A tyrosine on a β-strand stands out in this site on a DUF2794 domain-containing protein from Alphaproteobacteria. Its strand offers backbone hydrogen bonds to a partner, and a nearby helix presents methionines. The partner here is an 85-residue minibinder. All structures are predicted, and every shift in binding is a computational model's assessment of those structures, not a measurement.

Target sequence: MTMDAIPPAPSAPSAPNPQQVAFDRREMSVIMSLYGRMVAAGEWRDYGISCLRDLAVFSVFRRTAEHPLYRIEKHPKLRNRQGLYAVVGMDGQILKRGSDLKAVLRVLERKLIRAVK

Starting binder: SIEHRPALYRLRLQVIRGGKPETVSDERIEISPAEAVQKVADFASKESGFARVTIQRPGGPRVIFEFPPDQLDAILESIRFMLAQ

The two are predicted to dock like this:
């Protein structure tokens, strides 16, 4: 599931970052596994990664669309409220929130199954 | 690994000013993955504003990275991850 060929990490920089909001390697591997399956199914083509000060966003795009089809969000300030992760639809509607990334992403797998009907 | 193998990348470097992207460069260039990462790092290290970087390998998806200056290290790691795929 994850990439196993890991070189030794370089030493931490001398200037410590403030609390950065980004998907870590494990989170990215989970997202990219779903992305790969959705590309293979013909549903997604392009993607984006945004690191905002309060939130990290993984955006997915249709082949021809200018706007994201879905956004996968990581929002640490919401960890103890609505949940750390969310899937947001094209209209800005929150489709699922939760603390478990794999569980939250199942809403997208369900959407694919429904589209086949 | 393909870390050192050059490929023909399409690389677009933009800054966000007043909510609008302004293109600094948009080029096709044959470089290694490490050189691509370094070009983004060099570009973004000079920017005080929000950046948008678009990278596309031959035959691959268009991949868009958006970040403020204090998230550069996280974005560079994401770019390295994408280029290792």

The binder lays its fourth strand alongside the target's strand, with the backbones of binder R62, I64 and E66 hydrogen-bonding to those of target Y47, I49 and C51. Between them, binder V63 rests on target Y47 and binder F65 on target I49. The binder's second helix adds I75 against target C51 and F81 against target M28 and M32. Each design below is made from and compared with the best so far, called the parent.

The first design, V63Y, comes out far behind in the prediction. The parent's valine sits against target Y47, but with tyrosine there the binder cannot be placed reliably. Valine is compact and favors strands, and a large aromatic ring probably lacks room so close to the paired backbones.

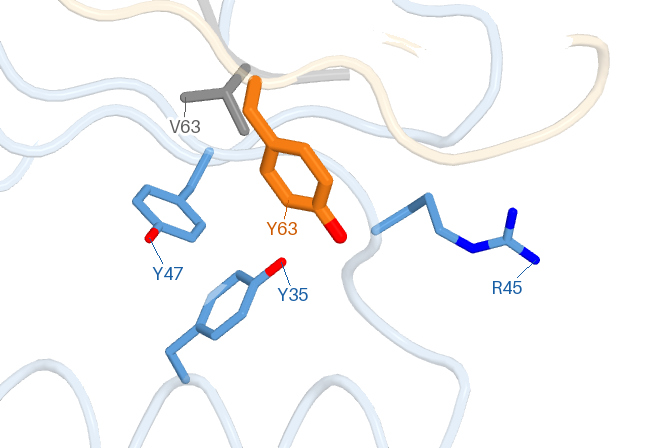
V63Y is shown with the old side chain in gray, the new one in orange, and target Y35, R45 and Y47 in blue. Here and below, any dashes link polar atoms that lie close in one sampled model; a bond that most other predictions lack is treated as absent in the text.

P61R also brings a large predicted loss. Binder P61, in the loop leading into the fourth strand, grazes target Y35, R45, D46 and Y47, and the arginine design yields no dependable complex. Proline may help shape the loop, or a positive charge may be unwelcome near target R45.

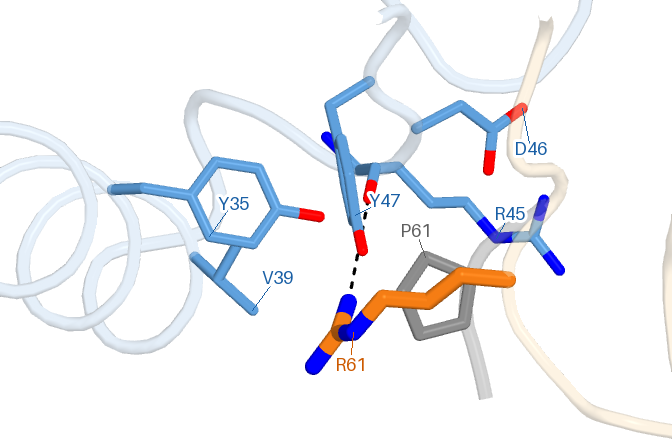
Binder P61R appears beside target Y35, V39, R45, D46 and Y47.

With Q85V, the ranking stays about level. Neither glutamine nor valine keeps a lasting contact with the target from the binder's last position, so trading a polar side chain for a nonpolar one has little to act on. The starting design remains the parent.

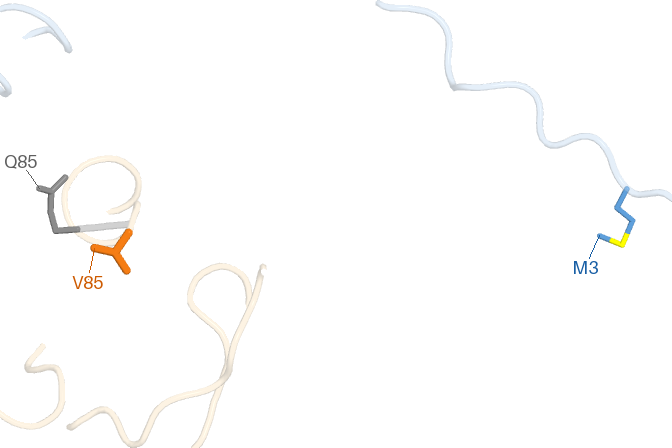
Binder Q85V is drawn with target M3.

P61V+F81L makes the modelled interface deteriorate sharply. The new loop valine settles against target Y47, but leucine in the second helix gives up phenylalanine's contacts with target M28 and M32 and only brushes target P8. The binder shifts, and its Q71 leaves target C51. Methionines pack well around aromatic rings, so losing the ring is a plausible cost, though neither change is tested alone.

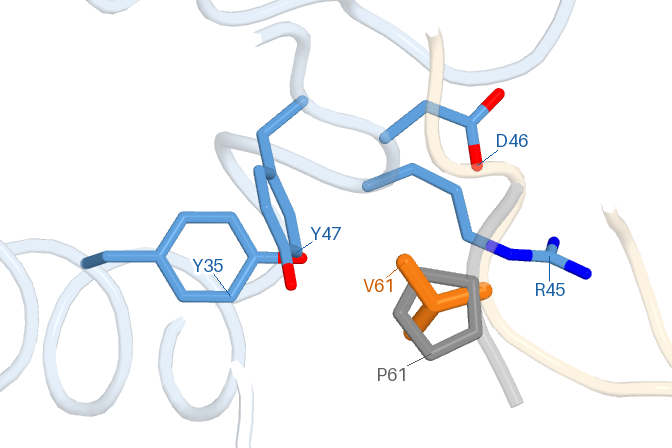
The P61V change is seen among target Y35, R45, D46 and Y47.

F67E+Q85Y ranks much lower than the parent. Binder F67, in the fourth strand, lightly touches target C51, whereas glutamate hydrogen-bonds to target S50. The new terminal tyrosine just reaches target S29 and M32. The binder moves, bringing its M82 onto target I49, but binder F50 leaves target L52 and binder E66 loses its backbone bonds to target I49 and C51. The new contacts appear to be poor compensation for broken strand pairing.

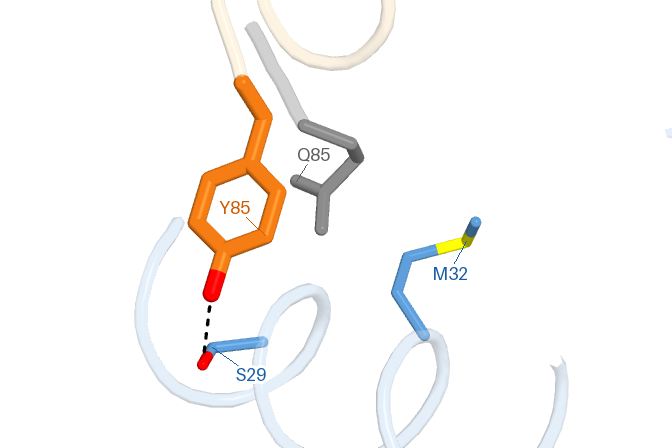
Q85Y is shown near target S29 and M32, with the old binder laid onto the new pose.

R62I+E66S comes out ahead in the prediction. At loop position 62, isoleucine gives up arginine's salt bridge to target D46, yet still packs against that residue and keeps the backbone bonds to target D46 and Y47. Both it and binder I64 now reach target T64, whose methyl group suits a nonpolar neighbor. In the strand, serine loses glutamate's hydrogen bond to target S50 but retains the packing and backbone pairing. The added packing may explain the gain, although neither change can take sole credit. This design becomes the parent.

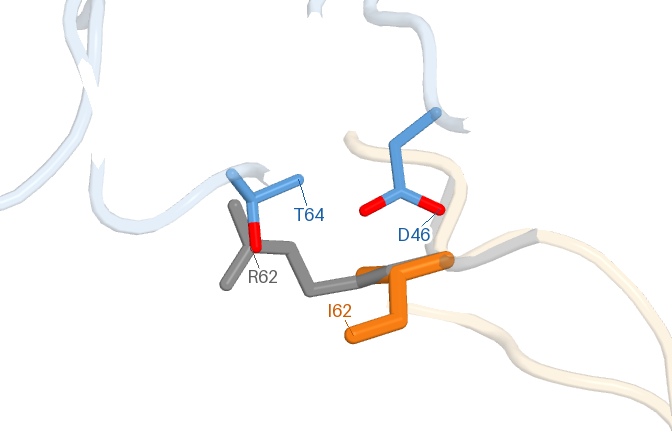
R62I is shown with target D46 and T64, the old binder superimposed on the new pose.

F50L+S66E roughly ties with the new parent. Binder F50, in a loop, now only grazes target C51, and leucine makes no steady contact. Glutamate at position 66 keeps the backbone bonds to target I49 and C51 without serine's packing on target S50, suggesting that the backbone matters most here. Neither change is kept.

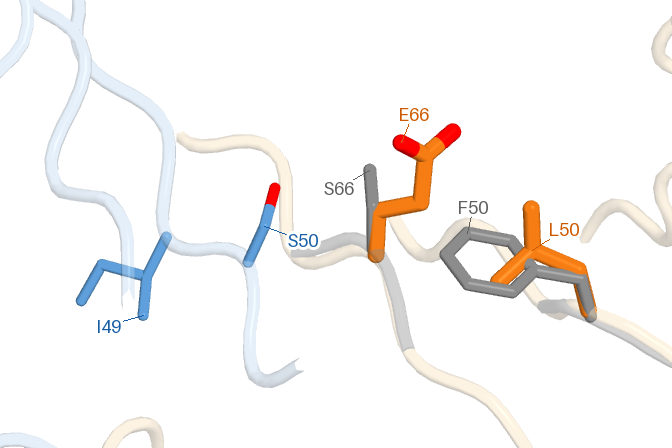
S66E and F50L appear with target I49 and S50, the old binder laid onto the new pose.

F50V leaves the prediction essentially unchanged. Like leucine, valine loses the faint contact with target C51. Because this change comes alone, it shows more directly that the ring at binder position 50 contributes little in this parent.

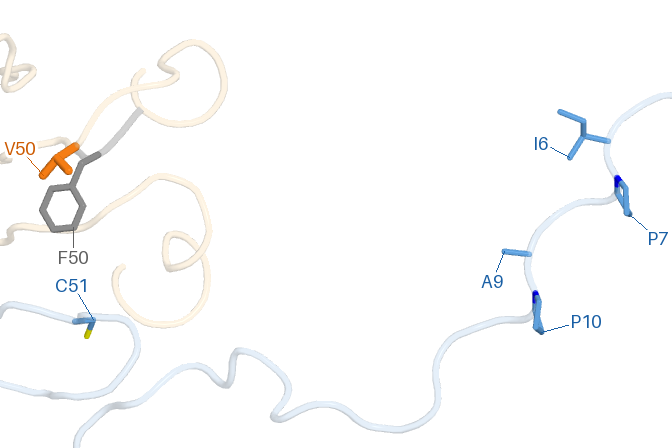
Binder F50V is drawn with target I6, P7, A9, P10 and C51.

S66K brings neither a predicted gain nor a loss. Lysine drops the packing on target S50 and preserves the backbone bonds to target I49 and C51. Small, negative and positive side chains all seem acceptable at binder position 66, as expected if its main job is strand pairing. The parent keeps serine.

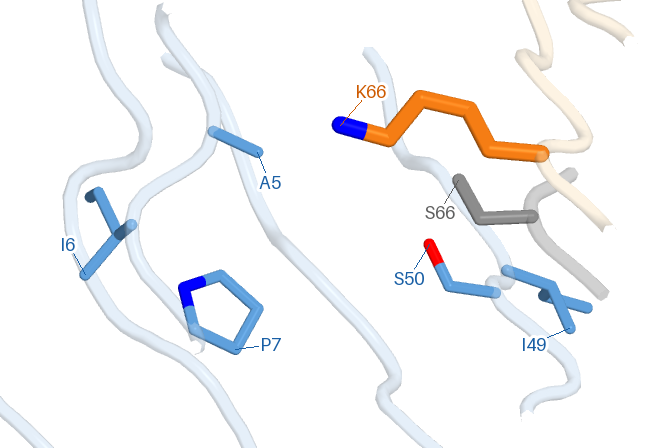
Binder S66K is seen with target A5, I6, P7, I49 and S50.

R12T+I62P is predicted to weaken binding greatly. Binder R12, in the first strand, has no steady target contact, while binder I62 bonds through its backbone to target D46 and Y47. No reliable complex emerges after the changes. Proline is the natural suspect because it lacks a backbone amide hydrogen and restricts the chain's shape, but an effect of R12T on the fold cannot be excluded.

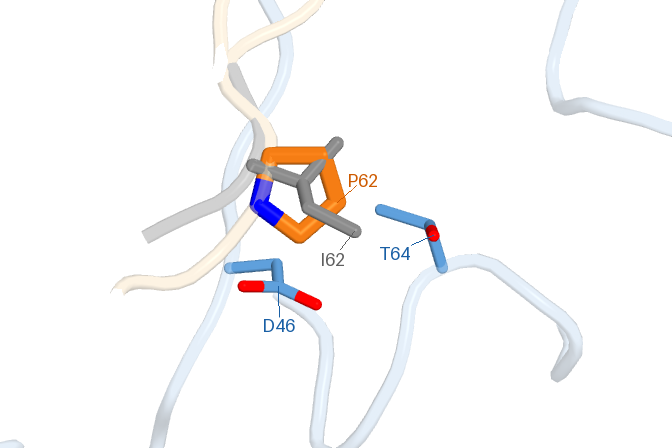
I62P is shown beside target D46 and T64, with the variant laid onto the parent's pose.

V63L falls far behind the parent in the prediction. Leucine still rests on target Y47 as valine does, and binder M82 even gains contacts with target M28, M32 and Y47. The contacts do not explain the loss. Valine's shorter, β-branched shape may fit the strand better, and more contacts need not mean a better interface.

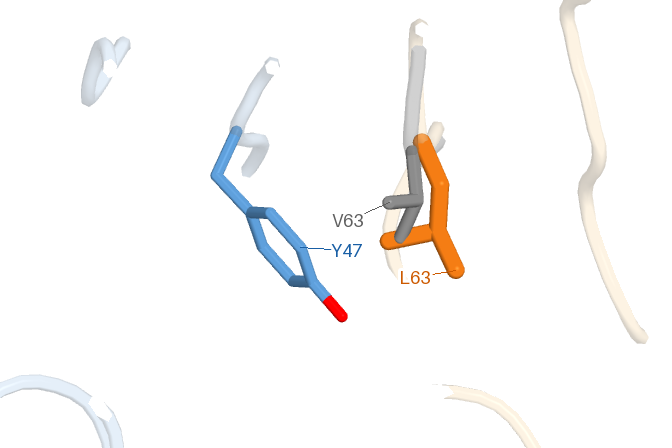
Binder V63L is drawn next to target Y47.

For F67R, the predicted loss is large. Arginine touches target C51 as lightly as phenylalanine does, but binder Q71 loses its packing on that cysteine. Phenylalanine may support the binder's own structure around the fourth strand, a role that a flexible, charged side chain would fill poorly.

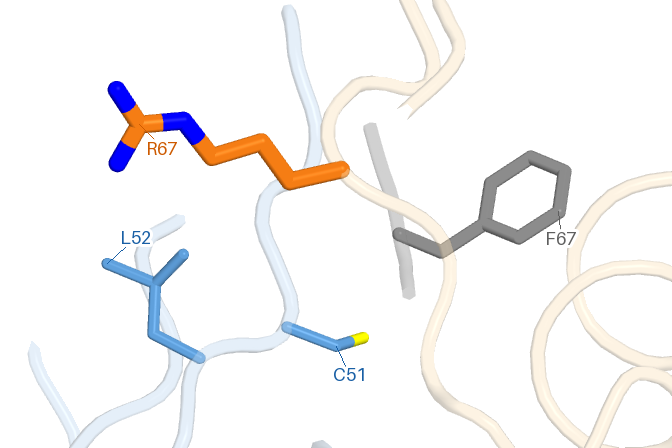
Binder F67R appears with target C51 and L52.

The modelled interface deteriorates markedly with A74L. In the binder's second helix, alanine just reaches target Q20 and A22. Leucine packs against target A22, while elsewhere binder I64 loses target T64. The extra bulk may nudge the binder out of its best fit, buying a local contact at the expense of another.

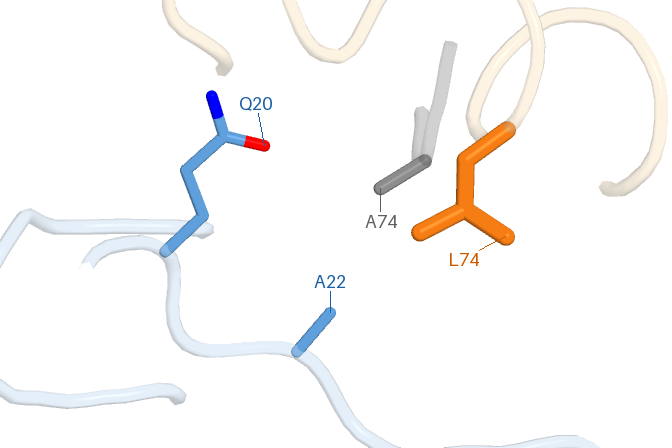
Binder A74L is shown alongside target Q20 and A22.

I62R+E77D ranks about even with the parent. Arginine restores the salt bridge to target D46, and binder positions 62 and 64 both lose target T64. In the second helix, the shorter aspartate gives up glutamate's slight contact with target R25. The salt bridge and the packing may be comparable alternatives, which cautions against crediting the earlier gain to isoleucine alone. The parent stays as it is.

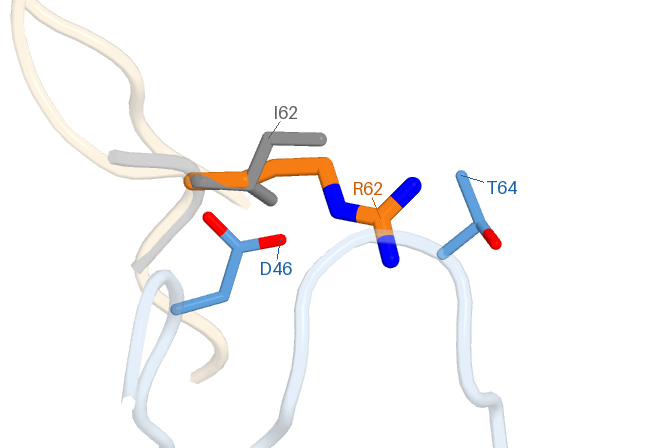
Binder I62R is drawn with target D46 and T64.

F67M ranks lower than the parent. Both side chains only skim target C51, so the contacts offer no explanation. The loss is smaller than with arginine, which fits the idea that binder position 67 favors a nonpolar side chain and is best served, among those tried, by a rigid ring.

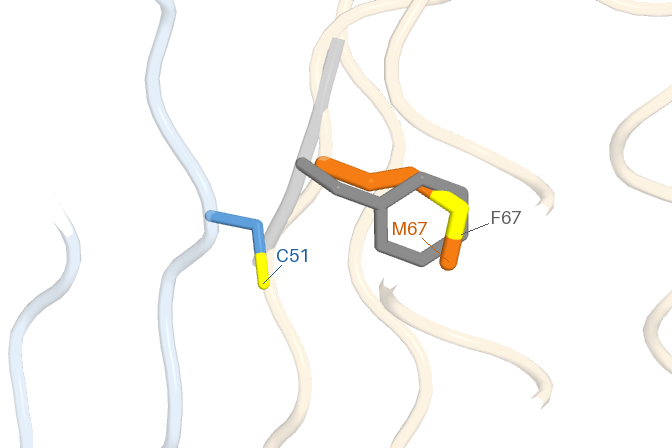
F67M is shown near target C51, with the old binder superimposed on the new pose.

R12A+V63F produces a large predicted loss. Binder R12 has no lasting target contact to give up, whereas binder V63 lies against target Y47, and the changed binder finds no trustworthy placement. The two effects are not separated, but the result resembles that of tyrosine alone at position 63.

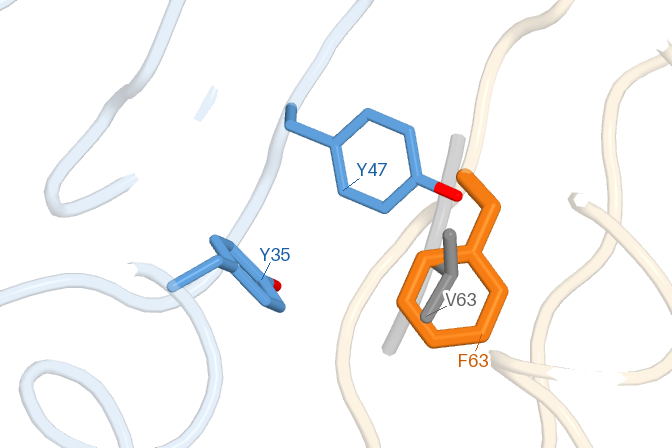
The V63F change is seen with target Y35 and Y47.

V63W ranks far lower as well. Valine's packing against target Y47 again gives way to a complex that cannot be modelled with confidence. Every design with a larger side chain at binder position 63 fares badly, which suggests a tight limit on space.

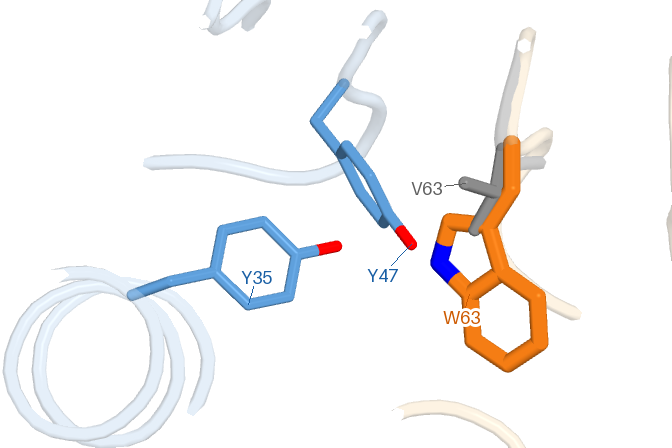
Binder V63W appears beside target Y35 and Y47.

S78N is predicted to strengthen binding. Serine, in the binder's second helix, makes only glancing contact with target I49. Asparagine packs against it and hydrogen-bonds to the backbone of target F23, although binder Q71 loses its contact with target Q20. The longer side chain seems to carry its amide to a backbone group that serine cannot reach. The gain belongs to this single change, which is kept.

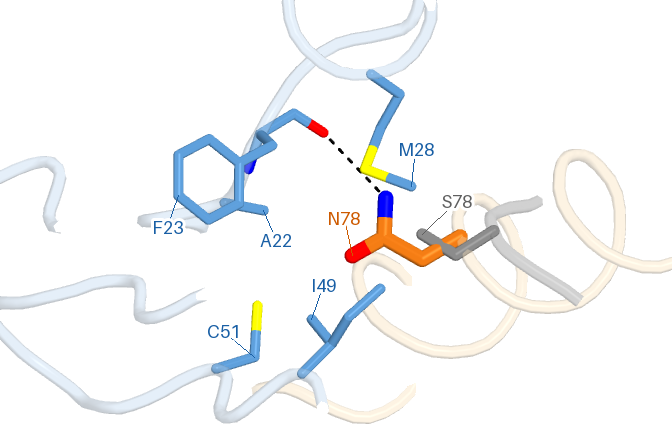
Binder S78N is shown among target A22, F23, M28, I49 and C51.

The best design overall carries R62I+E66S+S78N. It ranks far higher than the starting binder, and its interface is predicted with confidence.

Final binder: SIEHRPALYRLRLQVIRGGKPETVSDERIEISPAEAVQKVADFASKESGFARVTIQRPGGPIVIFSFPPDQLDAILENIRFMLAQ

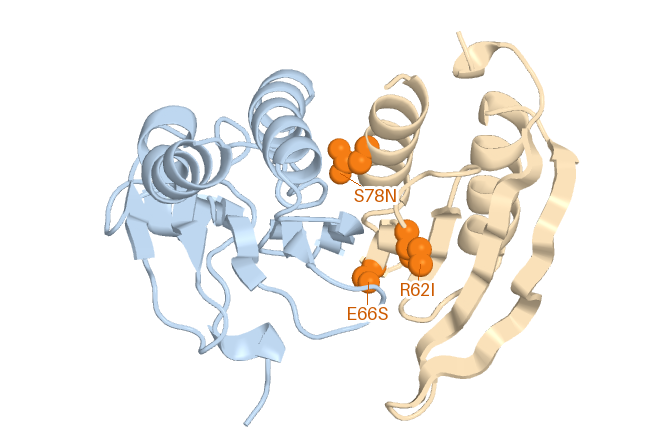
The whole final complex shows the target in pale blue and the binder in pale orange, with the side chains changed by R62I, E66S and S78N as orange spheres.

For this target, the predictions favor a binder that pairs its backbone at positions 62, 64 and 66 with the target strand from Y47 to C51. Binder position 66 accepts serine, glutamate or lysine, and position 62 can either pack on target T64 with isoleucine or form a salt bridge to target D46 with arginine. Position 63 is much stricter, favoring compact valine against target Y47. Binder F65 covers target I49 and binder I75 covers target C51, though neither is varied here, and phenylalanine is preferred at position 67 despite its slight contact.

On the binder's second helix, the predictions favor a small residue at 74, asparagine at 78 to reach the backbone of target F23, and probably an aromatic ring at 81 against target M28 and M32. Binder positions 50 and 85 appear more forgiving. The changes to avoid are added bulk at 63 or 74, charge at 67, replacing the proline at 61, and probably introducing one at 62, where the backbone has hydrogen bonds to make.